Target, a DUF3368 domain-containing protein from *Limosilactobacillus*: MSTEGKSYQDLSADAQATALKSFIAFYVDQYKRESLEILGSEVDNGLISSINEILDQNSFMGRGELVAESLRLSKPYYEEILAKLPAINFTDDGEPVEDWQTAWESQEEELPTED
Starting binder, a nanobody of 116 residues: QVQLVESGGGLVRTGGSLRLSCAASGSTSRRRVIKWYRQAPGLQREWIATINTNGKTYYASSVEGRFTGSRENEETVYLYLNNLEPEDTAVYYCEVSKIFSFTSYWGQGTQVTVSS

The two are predicted to dock like this:
């Protein structure tokens, strides 16, 4: 029974589409704010570089168009990210259990220590 | 560099209880998702519980109502195992990871054995 807390791979196709759309919108927002450093350091740099190169080539678009184009051109890269994040879970409808922005801000506040 | 140590396993009779702990050194567990898994002999590792960063917890149907996960402090998370059955016999592992990271850290496991 589940359940909240499904992995991306366990979602229905419609729920996967919902998860992708919200993640990509969030990702493009972080890209435009130049705030992707956490993803670049914590996930596969090759995937991030591939997505960002395509975003760079299309950066003249407005936000909505860029989100749609990124989904179209980089879908398999985004899917690999969502499938490989061990801590990400979704509801049966494809919404993340913890809102993307809230989760991001929590992780950004972790920190450094420093010396 | 997070190092994890599970402990608290042991031999108990059917119906008994145990408290497992997952202690993280060198980092805090507050901003991480903690998952518990178990692996019985000859079977694949099975997810059993998640403690999310927002405080929400989730359980596999096989343990829901009997197992409870909680965060003790910044370094230690517990899994309370109640109403244990022989089918719960397994090595129990914790996994700790950030939400946006491909990297996770695992402990060595702690053995739980439930006798009739």
């Amino acid at each position: 029974m589940s359940t909240e807390g499904k992995s991306y791979q366990d979602l229905s196709a419609d729920a996967q589409a919902t998860a992708l759309k919200s993640f990509i919108a969030f990702y493009v927002d972080q890209y435009k704010r130049e705030s992707l450093e956490i993803l670049g350091s914590e996930v596969d740099n090759g995937l991030i570089s591939s997505i960002n190169e395509i975003l760079d080539q299309n950066s003249f678009m407005g936000r909505g168009e860029l989100v749609a184009e990124s989904l179209r051109l980089s879908k398999p890269y985004y899917e690999e990210i969502l499938a490989k994040l061990p801590a990400i879970n979704f509801t049966d409808d494809g919404e993340p259990v913890e809102d993307w922005q809230t989760a991001w801000e929590s992780q950004e506040e972790e920190l450094p220590t420093e010396d | 560099q997070v190092q994890l140590v599970e402990s608290g396993g042991g031999l108990v009779r059917t119906g008994g209880s145990l408290r497992l702990s997952c202690a993280a050194s060198g980092s805090t567990s507050r901003r991480r998702v903690i998952k518990w898994y178990r692996q019985a002999p000859g079977l694949q590792r099975e997810w059993i519980a998640t403690i999310n960063t927002n405080g929400k917890t989730y359980y596999a149907s096989s343990v829901e109502g009997r197992f409870t996960g909680s965060r003790e402090n910044e370094e230690t998370v517990y899994l309370y195992l109640n109403n244990l059955e022989p089918e719960d016999t397994a090595v129990y592992y914790c996994e700790v990871s950030k939400i946006f990271s491909f990297t996770s850290y695992w402990g060595q496991g702690t053995q739980v054995t439930v006798s009739s």

Residues were numbered sequentially along each chain, so nanobody positions do not follow an antibody numbering scheme. Every structure and every outcome below was computed from models, not measured, and whether any of these designs binds is unknown.

The site on the target combined helical residues, among them Leu39, Glu42, Leu47, Ile81, Lys84, Trp100, Ala103, Trp104 and Gln107, with loop residues at Val43 to Asp44, Leu85 to Asn89 and Val97 to Glu98. It therefore offered greasy surface bordered by acidic groups. In the starting model, CDR3 of the binder supplied much of the contact. Binder Lys98 formed a salt bridge with target Glu42, Ile99 met Ile88 and Ala103, Phe100 lay among Leu39, Trp100, Ala103 and Trp104, Ser101 hydrogen-bonded to Glu42, and Phe102 covered Val43, Leu47, Ile81 and Leu85. In CDR1, Arg31 and Arg32 paired with the acidic residues Glu109 and Glu110, while CDR2 reached Glu98, Val97 and Glu4. Each trial below was compared with the template, meaning the best design up to that point.

Trial 1 made the substitution Lys98Arg in CDR3. Lys98 had formed a salt bridge with target Glu42 and rested against Gln107. Computed for Lys98Arg: weaker binding to the target. The template stayed as it was. Arg98 could not be placed reliably, so its new contacts are unknown. Because arginine keeps the positive charge, the likelier problem was its larger, differently shaped head group.

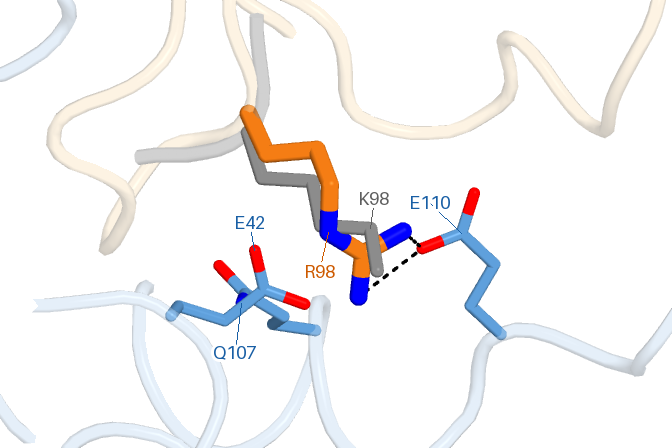
Close-up of Lys98Arg, with the old side chain in gray, the new one in orange and target residues Glu42, Gln107 and Glu110 in blue. In every panel, a dashed line is a polar contact in that particular model; a bond that most other predictions lack is treated as absent in the text.

Trial 2 made the substitution Phe102Ile, also in CDR3. The Phe102 ring had covered Val43, Asp44, Leu47, Ile81, Lys84 and Leu85 of the target, and its backbone had hydrogen-bonded with the backbone of Glu42. Carrying Phe102Ile, the binder was predicted to attach to the target less firmly, and the template was kept. The model gave no dependable position for Ile102. Isoleucine is greasy too, but it is smaller and has no aromatic ring, so it probably covered less of this broad patch.

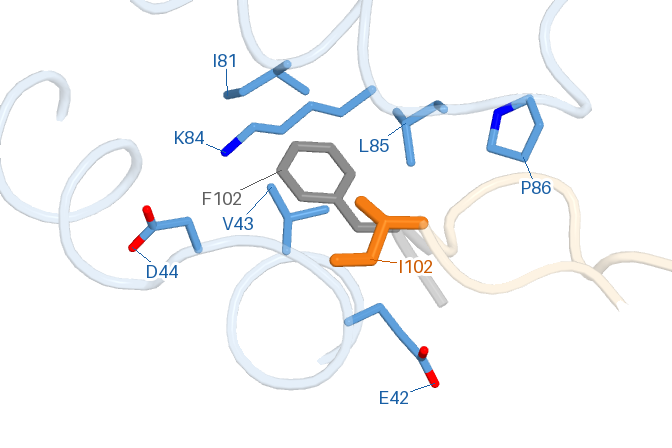
Close-up of Phe102Ile with target residues Glu42, Val43, Asp44, Ile81, Lys84, Leu85 and Pro86.

Trial 3 made the substitution Ser101Arg. Ser101, between the two CDR3 phenylalanines, had hydrogen-bonded to target Glu42 and lain against it. Basically, Ser101Arg pushed predicted binding sharply downward, and the template did not change. No trustworthy placement of Arg101 emerged. An arginine might have been expected to suit an acidic neighbor, so the large loss suggests that its bulk was poorly accommodated where a small serine had been.

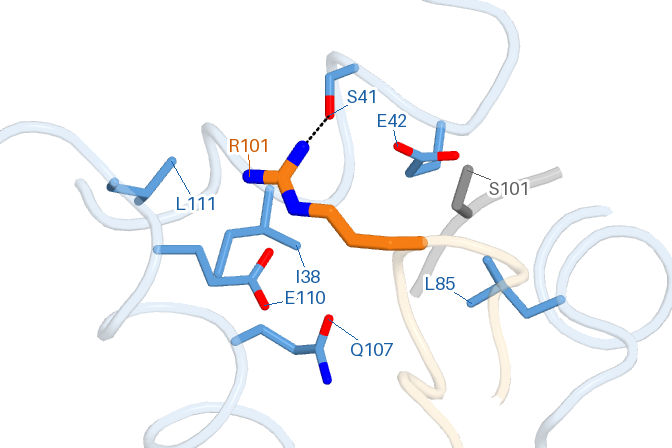
Close-up of Ser101Arg with target residues Ile38, Ser41, Glu42, Leu85, Gln107, Glu110 and Leu111.

Trial 4 returned to position 102 with Phe102Asp, again replacing the ring that had covered Val43, Leu47, Ile81 and Leu85. Phe102Asp, compared with the template, was predicted to reduce affinity for the target by a large margin. It was not carried forward. Asp102 had no confidently modeled contacts. The probable reason is that a small, negatively charged side chain is a poor substitute for a greasy ring on a largely nonpolar patch.

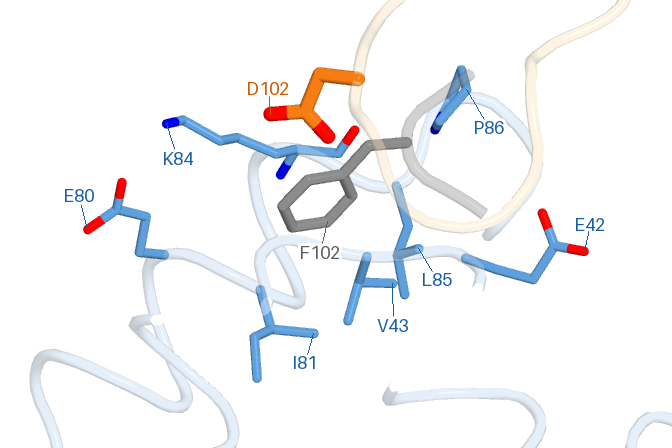
Close-up of Phe102Asp, laid onto the earlier design's pose, with target residues Glu42, Val43, Glu80, Ile81, Lys84, Leu85 and Pro86.

Trial 5 made the substitution Ile99Pro. Ile99 had touched target Ile88 and Ala103, and its backbone had hydrogen-bonded to Gln107. Computed for Ile99Pro: tighter binding to the target. The substitution was carried forward, and the template now held Pro99. Pro99 rested against Ala103 and Gln107 without the former hydrogen bond. Elsewhere on the binder, Asn52 met Glu98, Thr53 met Ser106, and Glu64 hydrogen-bonded to the backbone of Ser2, while Phe100 lost its contact with Phe26. Proline is more rigid than isoleucine, which may have helped hold the loop in a suitable shape.

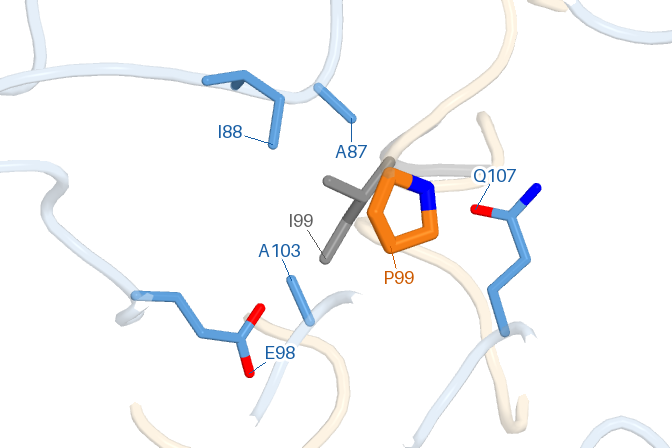
Close-up of Ile99Pro with target residues Ala87, Ile88, Glu98, Ala103 and Gln107.

Trial 6 made the substitution Asn54His in CDR2. Asn54 had made only marginal contact with target Glu98 and Thr102. Carrying Asn54His, the binder was predicted to attach to the target less firmly, so the template kept Asn54. His54 did gain a hydrogen bond to Glu98, but binder Glu64 lost its contacts with Ser2, including a hydrogen bond to the backbone there. The contacts do not settle why the balance was unfavorable; the larger histidine ring may have fitted less easily than asparagine.

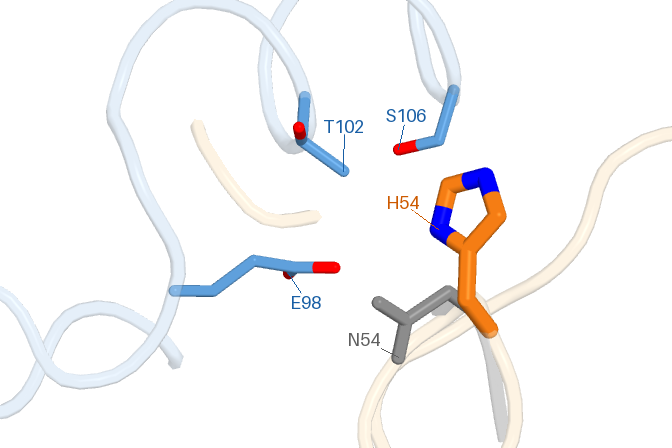
Close-up of Asn54His with target residues Glu98, Thr102 and Ser106.

Trial 7 made the substitution Phe102Ile a second time, now beside Pro99. Phe102 still covered Val43, Asp44, Leu47, Ile81, Lys84 and Leu85, with its backbone hydrogen-bonded to that of Glu42. Basically, Phe102Ile pushed predicted binding downward in this setting as well, and the template was retained. This time Ile102 could be placed, and it touched only Lys84. Binder Ser29 and Lys98 gained contacts with Glu110, but Lys98 lost its salt bridge with Glu42, and Pro99 and Phe100 both lost contact with Gln107. The smaller, nonaromatic side chain probably could not span the patch that phenylalanine had covered.

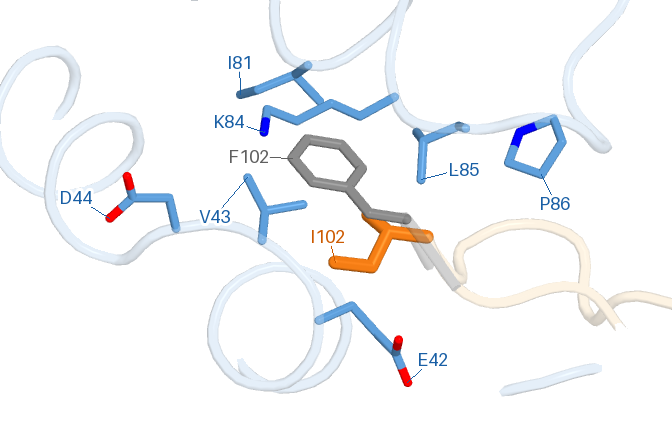
Close-up of Phe102Ile in the Pro99 template with target residues Glu42, Val43, Asp44, Ile81, Lys84, Leu85 and Pro86.

Trial 8 made the substitution Phe100Tyr. Phe100 had sat among target residues Leu39, Ile88, Trp100, Ala103, Trp104 and Gln107, with a backbone hydrogen bond to Gln107. Phe100Tyr, compared with the template, was predicted to reduce affinity for the target strongly, and it was dropped. Tyr100 had no reliable placement. Tyrosine keeps the aromatic ring and adds a single hydroxyl, so a likely cause is that this polar group was poorly tolerated in greasy surroundings.

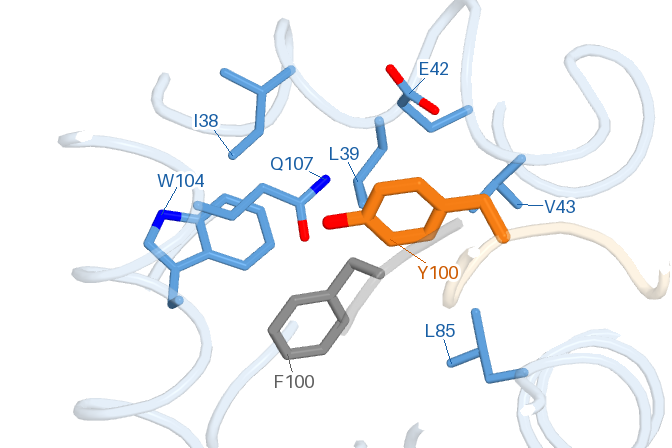
Close-up of Phe100Tyr, laid onto the earlier design's pose, with target residues Ile38, Leu39, Glu42, Val43, Leu85, Trp104 and Gln107.

Trial 9 made the substitution Arg32Tyr in CDR1. Arg32 had formed a salt bridge with target Glu110. Computed for Arg32Tyr: roughly unaltered binding to the target. With no gain to carry forward, the template kept Arg32. Tyr32 made no lasting contact with the target, and Glu64 again lost its contacts with Ser2. The salt bridge to Glu110 therefore appears to have contributed little overall in this model, despite its complementary charges.

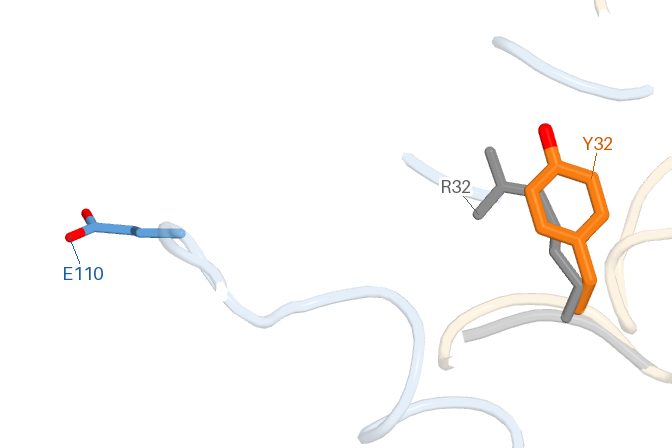
Close-up of Arg32Tyr with target residue Glu110.

Trial 10 made the substitution Phe100Val at the position that had met Leu39, Ile88, Trp100, Ala103 and Trp104. Carrying Phe100Val, the binder was predicted to attach to the target far less firmly. The template remained in place. Where Val100 would sit was not confidently resolved. Valine is nonpolar but much smaller than phenylalanine, so it probably left part of this greasy site uncovered.

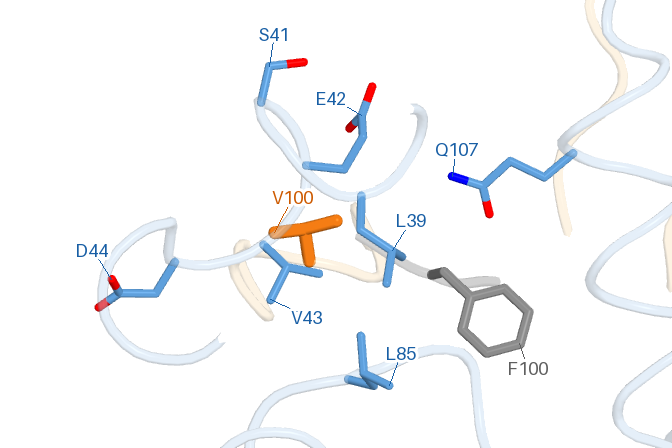
Close-up of Phe100Val, laid onto the earlier design's pose, with target residues Leu39, Ser41, Glu42, Val43, Asp44, Leu85 and Gln107.

Trial 11 made the substitution Phe100Ser, removing the same ring from among the same target residues. Basically, Phe100Ser pushed predicted binding far downward, and the template was again left alone. The model offered no secure contacts for Ser100. Serine is both small and polar, and so probably lacked the greasy surface needed beside Leu39, Trp100 and Trp104.

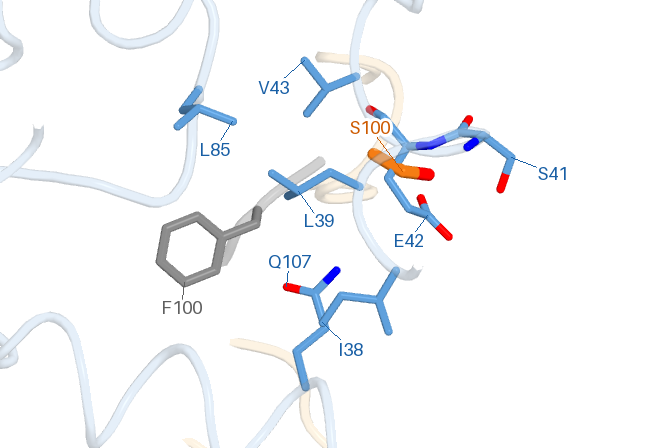
Close-up of Phe100Ser, laid onto the earlier design's pose, with target residues Ile38, Leu39, Ser41, Glu42, Val43, Leu85 and Gln107.

Trial 12 made the substitution Pro99Leu. Pro99 had rested against target Ala103 and Gln107. Pro99Leu, compared with the template, was predicted to reduce affinity for the target by a wide margin, and Pro99 was kept. Leu99 did find nonpolar neighbors in Ala87, Ile88 and Ala103, and binder Tyr58 gained contact with Glu4. However, Asn52 lost Glu98, Thr53 lost Ser106, and Glu64 lost its hydrogen bond to the backbone of Ser2. Leucine lacks proline's rigidity, so the loop may have been held less well.

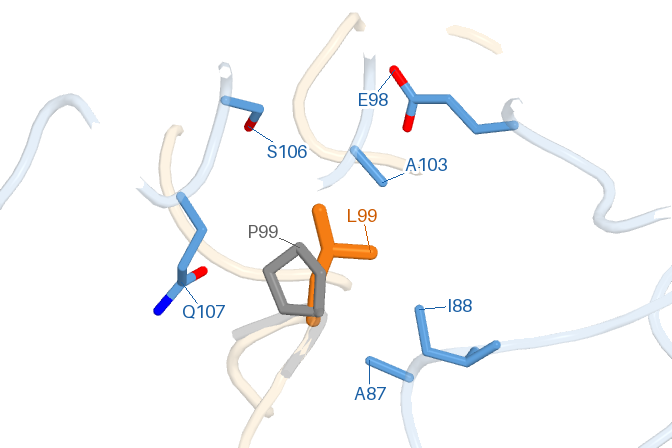
Close-up of Pro99Leu with target residues Ala87, Ile88, Glu98, Ala103, Ser106 and Gln107.

Trial 13 made the substitution Pro99Glu, replacing the same contacts with Ala103 and Gln107. Computed for Pro99Glu: much weaker binding to the target. The substitution was not adopted. Glu99 could not be positioned with confidence. A plausible reason is its negative charge, which would be unwelcome on a surface that already carries Glu42 and Glu98.

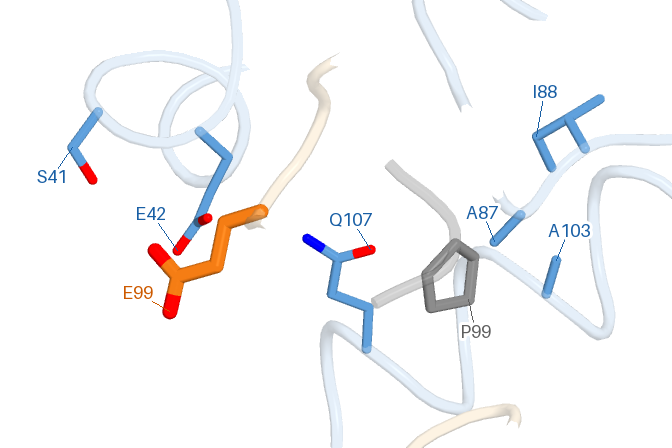
Close-up of Pro99Glu, laid onto the earlier design's pose, with target residues Ser41, Glu42, Ala87, Ile88, Ala103 and Gln107.

Trial 14 made the substitution Phe100Gln, once more replacing the ring near Leu39, Ile88, Trp100, Ala103 and Trp104. Carrying Phe100Gln, the binder was predicted to attach to the target far less firmly, and the template stood. Gln100 had no dependable contacts in the model. Glutamine has some length but ends in a polar amide, which probably suited these nonpolar neighbors poorly.

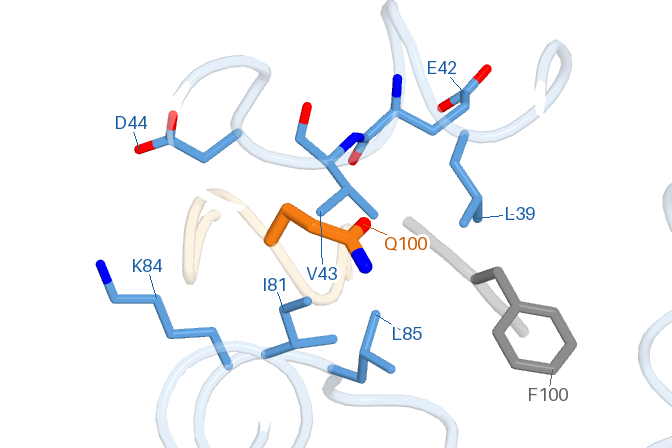
Close-up of Phe100Gln, laid onto the earlier design's pose, with target residues Leu39, Glu42, Val43, Asp44, Ile81, Lys84 and Leu85.

Trial 15 made the substitution Tyr59Phe at the edge of CDR2. The backbone of Tyr59 had hydrogen-bonded to target Ser2. Basically, Tyr59Phe pushed predicted binding nowhere much, and the template kept Tyr59. Phe59 had only faint contact with Ser2 and Thr3. The substitution removes just the side-chain hydroxyl, which had no recorded role at the interface, so a small effect is unsurprising.

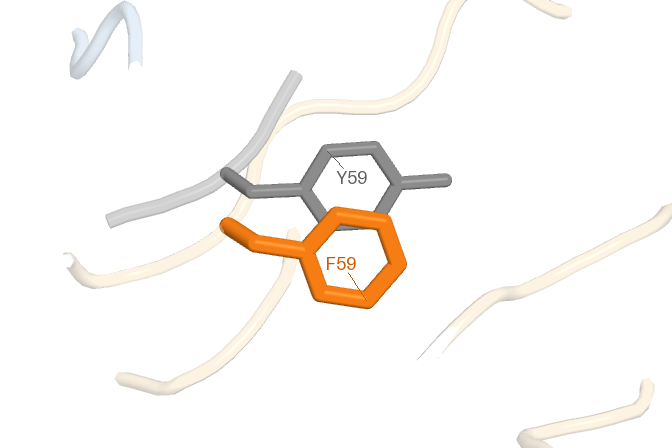
Close-up of Tyr59Phe, with no target residue close enough to be drawn.

Trial 16 made the substitution Pro99His, where proline had touched Ala103 and Gln107. Pro99His, compared with the template, was predicted to reduce affinity for the target, and the template was not replaced. His99 actually had more local contacts: it met Ile88 and Ala103, hydrogen-bonded to Glu98, and made a backbone hydrogen bond to Gln107. Glu64 lost its contacts with Ser2. The added bonds evidently did not compensate, perhaps because histidine gives up proline's rigidity.

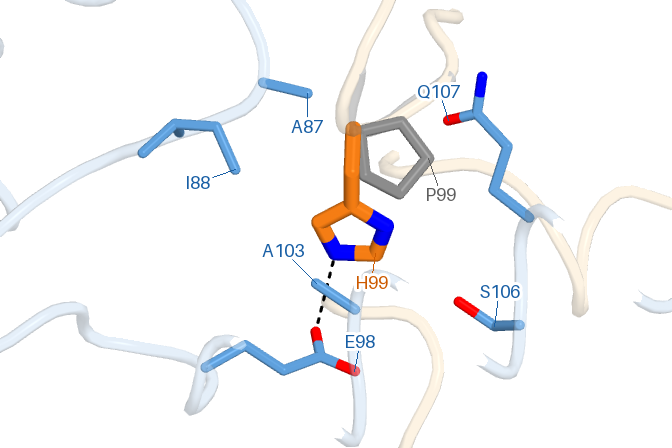
Close-up of Pro99His with target residues Ala87, Ile88, Glu98, Ala103, Ser106 and Gln107.

Trial 17 made the substitution Asn52Tyr in CDR2. Asn52 had touched only target Glu98. Computed for Asn52Tyr: tighter binding to the target. It was carried forward, giving a template with both Pro99 and Tyr52. Tyr52 lay against Val97 as well as Glu98, and binder Trp47 gained contact with Thr3, although Glu64 lost its contacts with Ser2. The larger aromatic side chain probably helped by covering more of the target, including nonpolar Val97.

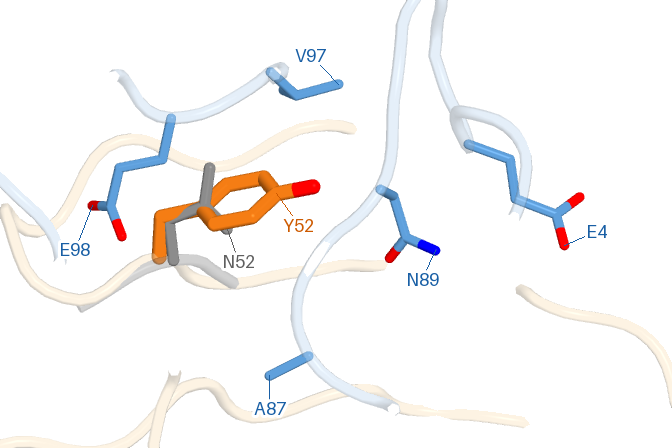
Close-up of Asn52Tyr with target residues Glu4, Ala87, Asn89, Val97 and Glu98.

Trial 18 made the substitution Phe102Arg in this newer template, where Phe102 still covered Val43, Asp44, Leu47, Ile81, Lys84 and Leu85. Carrying Phe102Arg, the binder was predicted to attach to the target far less firmly, and the template was unchanged. Arg102 was left against Lys84, a residue of like charge. Tyr52 gained a hydrogen bond to Asn89 and Phe100 gained contact with Ile88, while Thr53 lost Ser106. Repulsion between the two positive groups, in place of greasy contact, probably accounts for much of the loss.

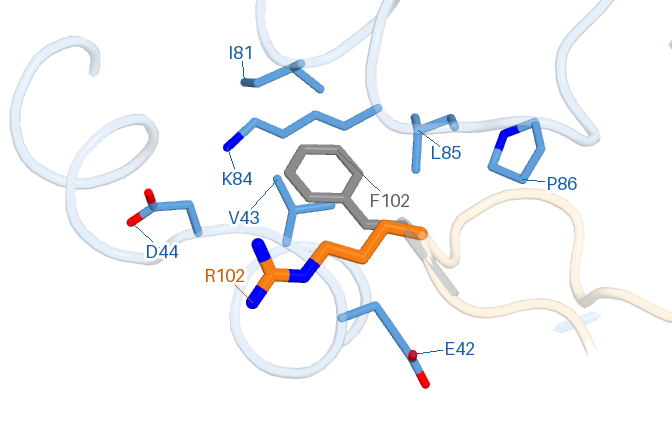
Close-up of Phe102Arg with target residues Glu42, Val43, Asp44, Ile81, Lys84, Leu85 and Pro86.

The best design overall was the template from trial 17, which differs from the starting binder by Ile99Pro plus Asn52Tyr. It was predicted to bind far better than the start, with moderate confidence in its modeled interface.

Final binder: QVQLVESGGGLVRTGGSLRLSCAASGSTSRRRVIKWYRQAPGLQREWIATIYTNGKTYYASSVEGRFTGSRENEETVYLYLNNLEPEDTAVYYCEVSKPFSFTSYWGQGTQVTVSS

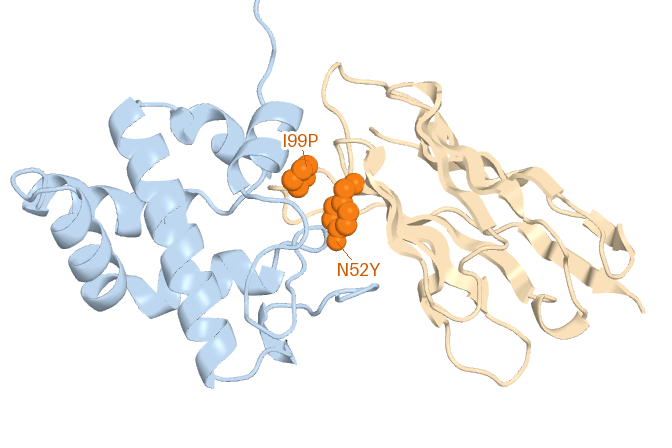
The whole final complex, with the target in pale blue, the binder in pale orange and the side chains that differ from the start as orange spheres.

The predictions favor a binder that presents two phenylalanines from CDR3 to this target. Position 100 faces Leu39, Trp100, Ala103 and Trp104, and there even tyrosine was predicted to cost a great deal, as were valine, serine and glutamine; a full-sized, wholly nonpolar aromatic ring is favored. Position 102 covers Val43, Leu47, Ile81 and Leu85 and also favors phenylalanine. Isoleucine was predicted to be worse in two templates, and charged aspartate and arginine much worse.

Around those rings, the predictions favor lysine at position 98 over arginine for pairing with Glu42, and a small serine at 101 over a bulky arginine. Each of these rests on a single comparison. At position 99 proline was preferred to isoleucine, leucine, histidine and glutamate, even when a replacement gained contacts, so loop shape may matter more there than contact count.

In CDR2, tyrosine at 52 is favored over asparagine for reaching Val97 and Glu98, while histidine at 54 is best avoided despite its hydrogen bond to Glu98. Arg32 and Tyr59 appeared tolerant of the one replacement tried at each. Arg31, Val33, Lys35, Thr53, Tyr58 and Ser104 also touch the target in the final model but were never varied, so their importance remains open.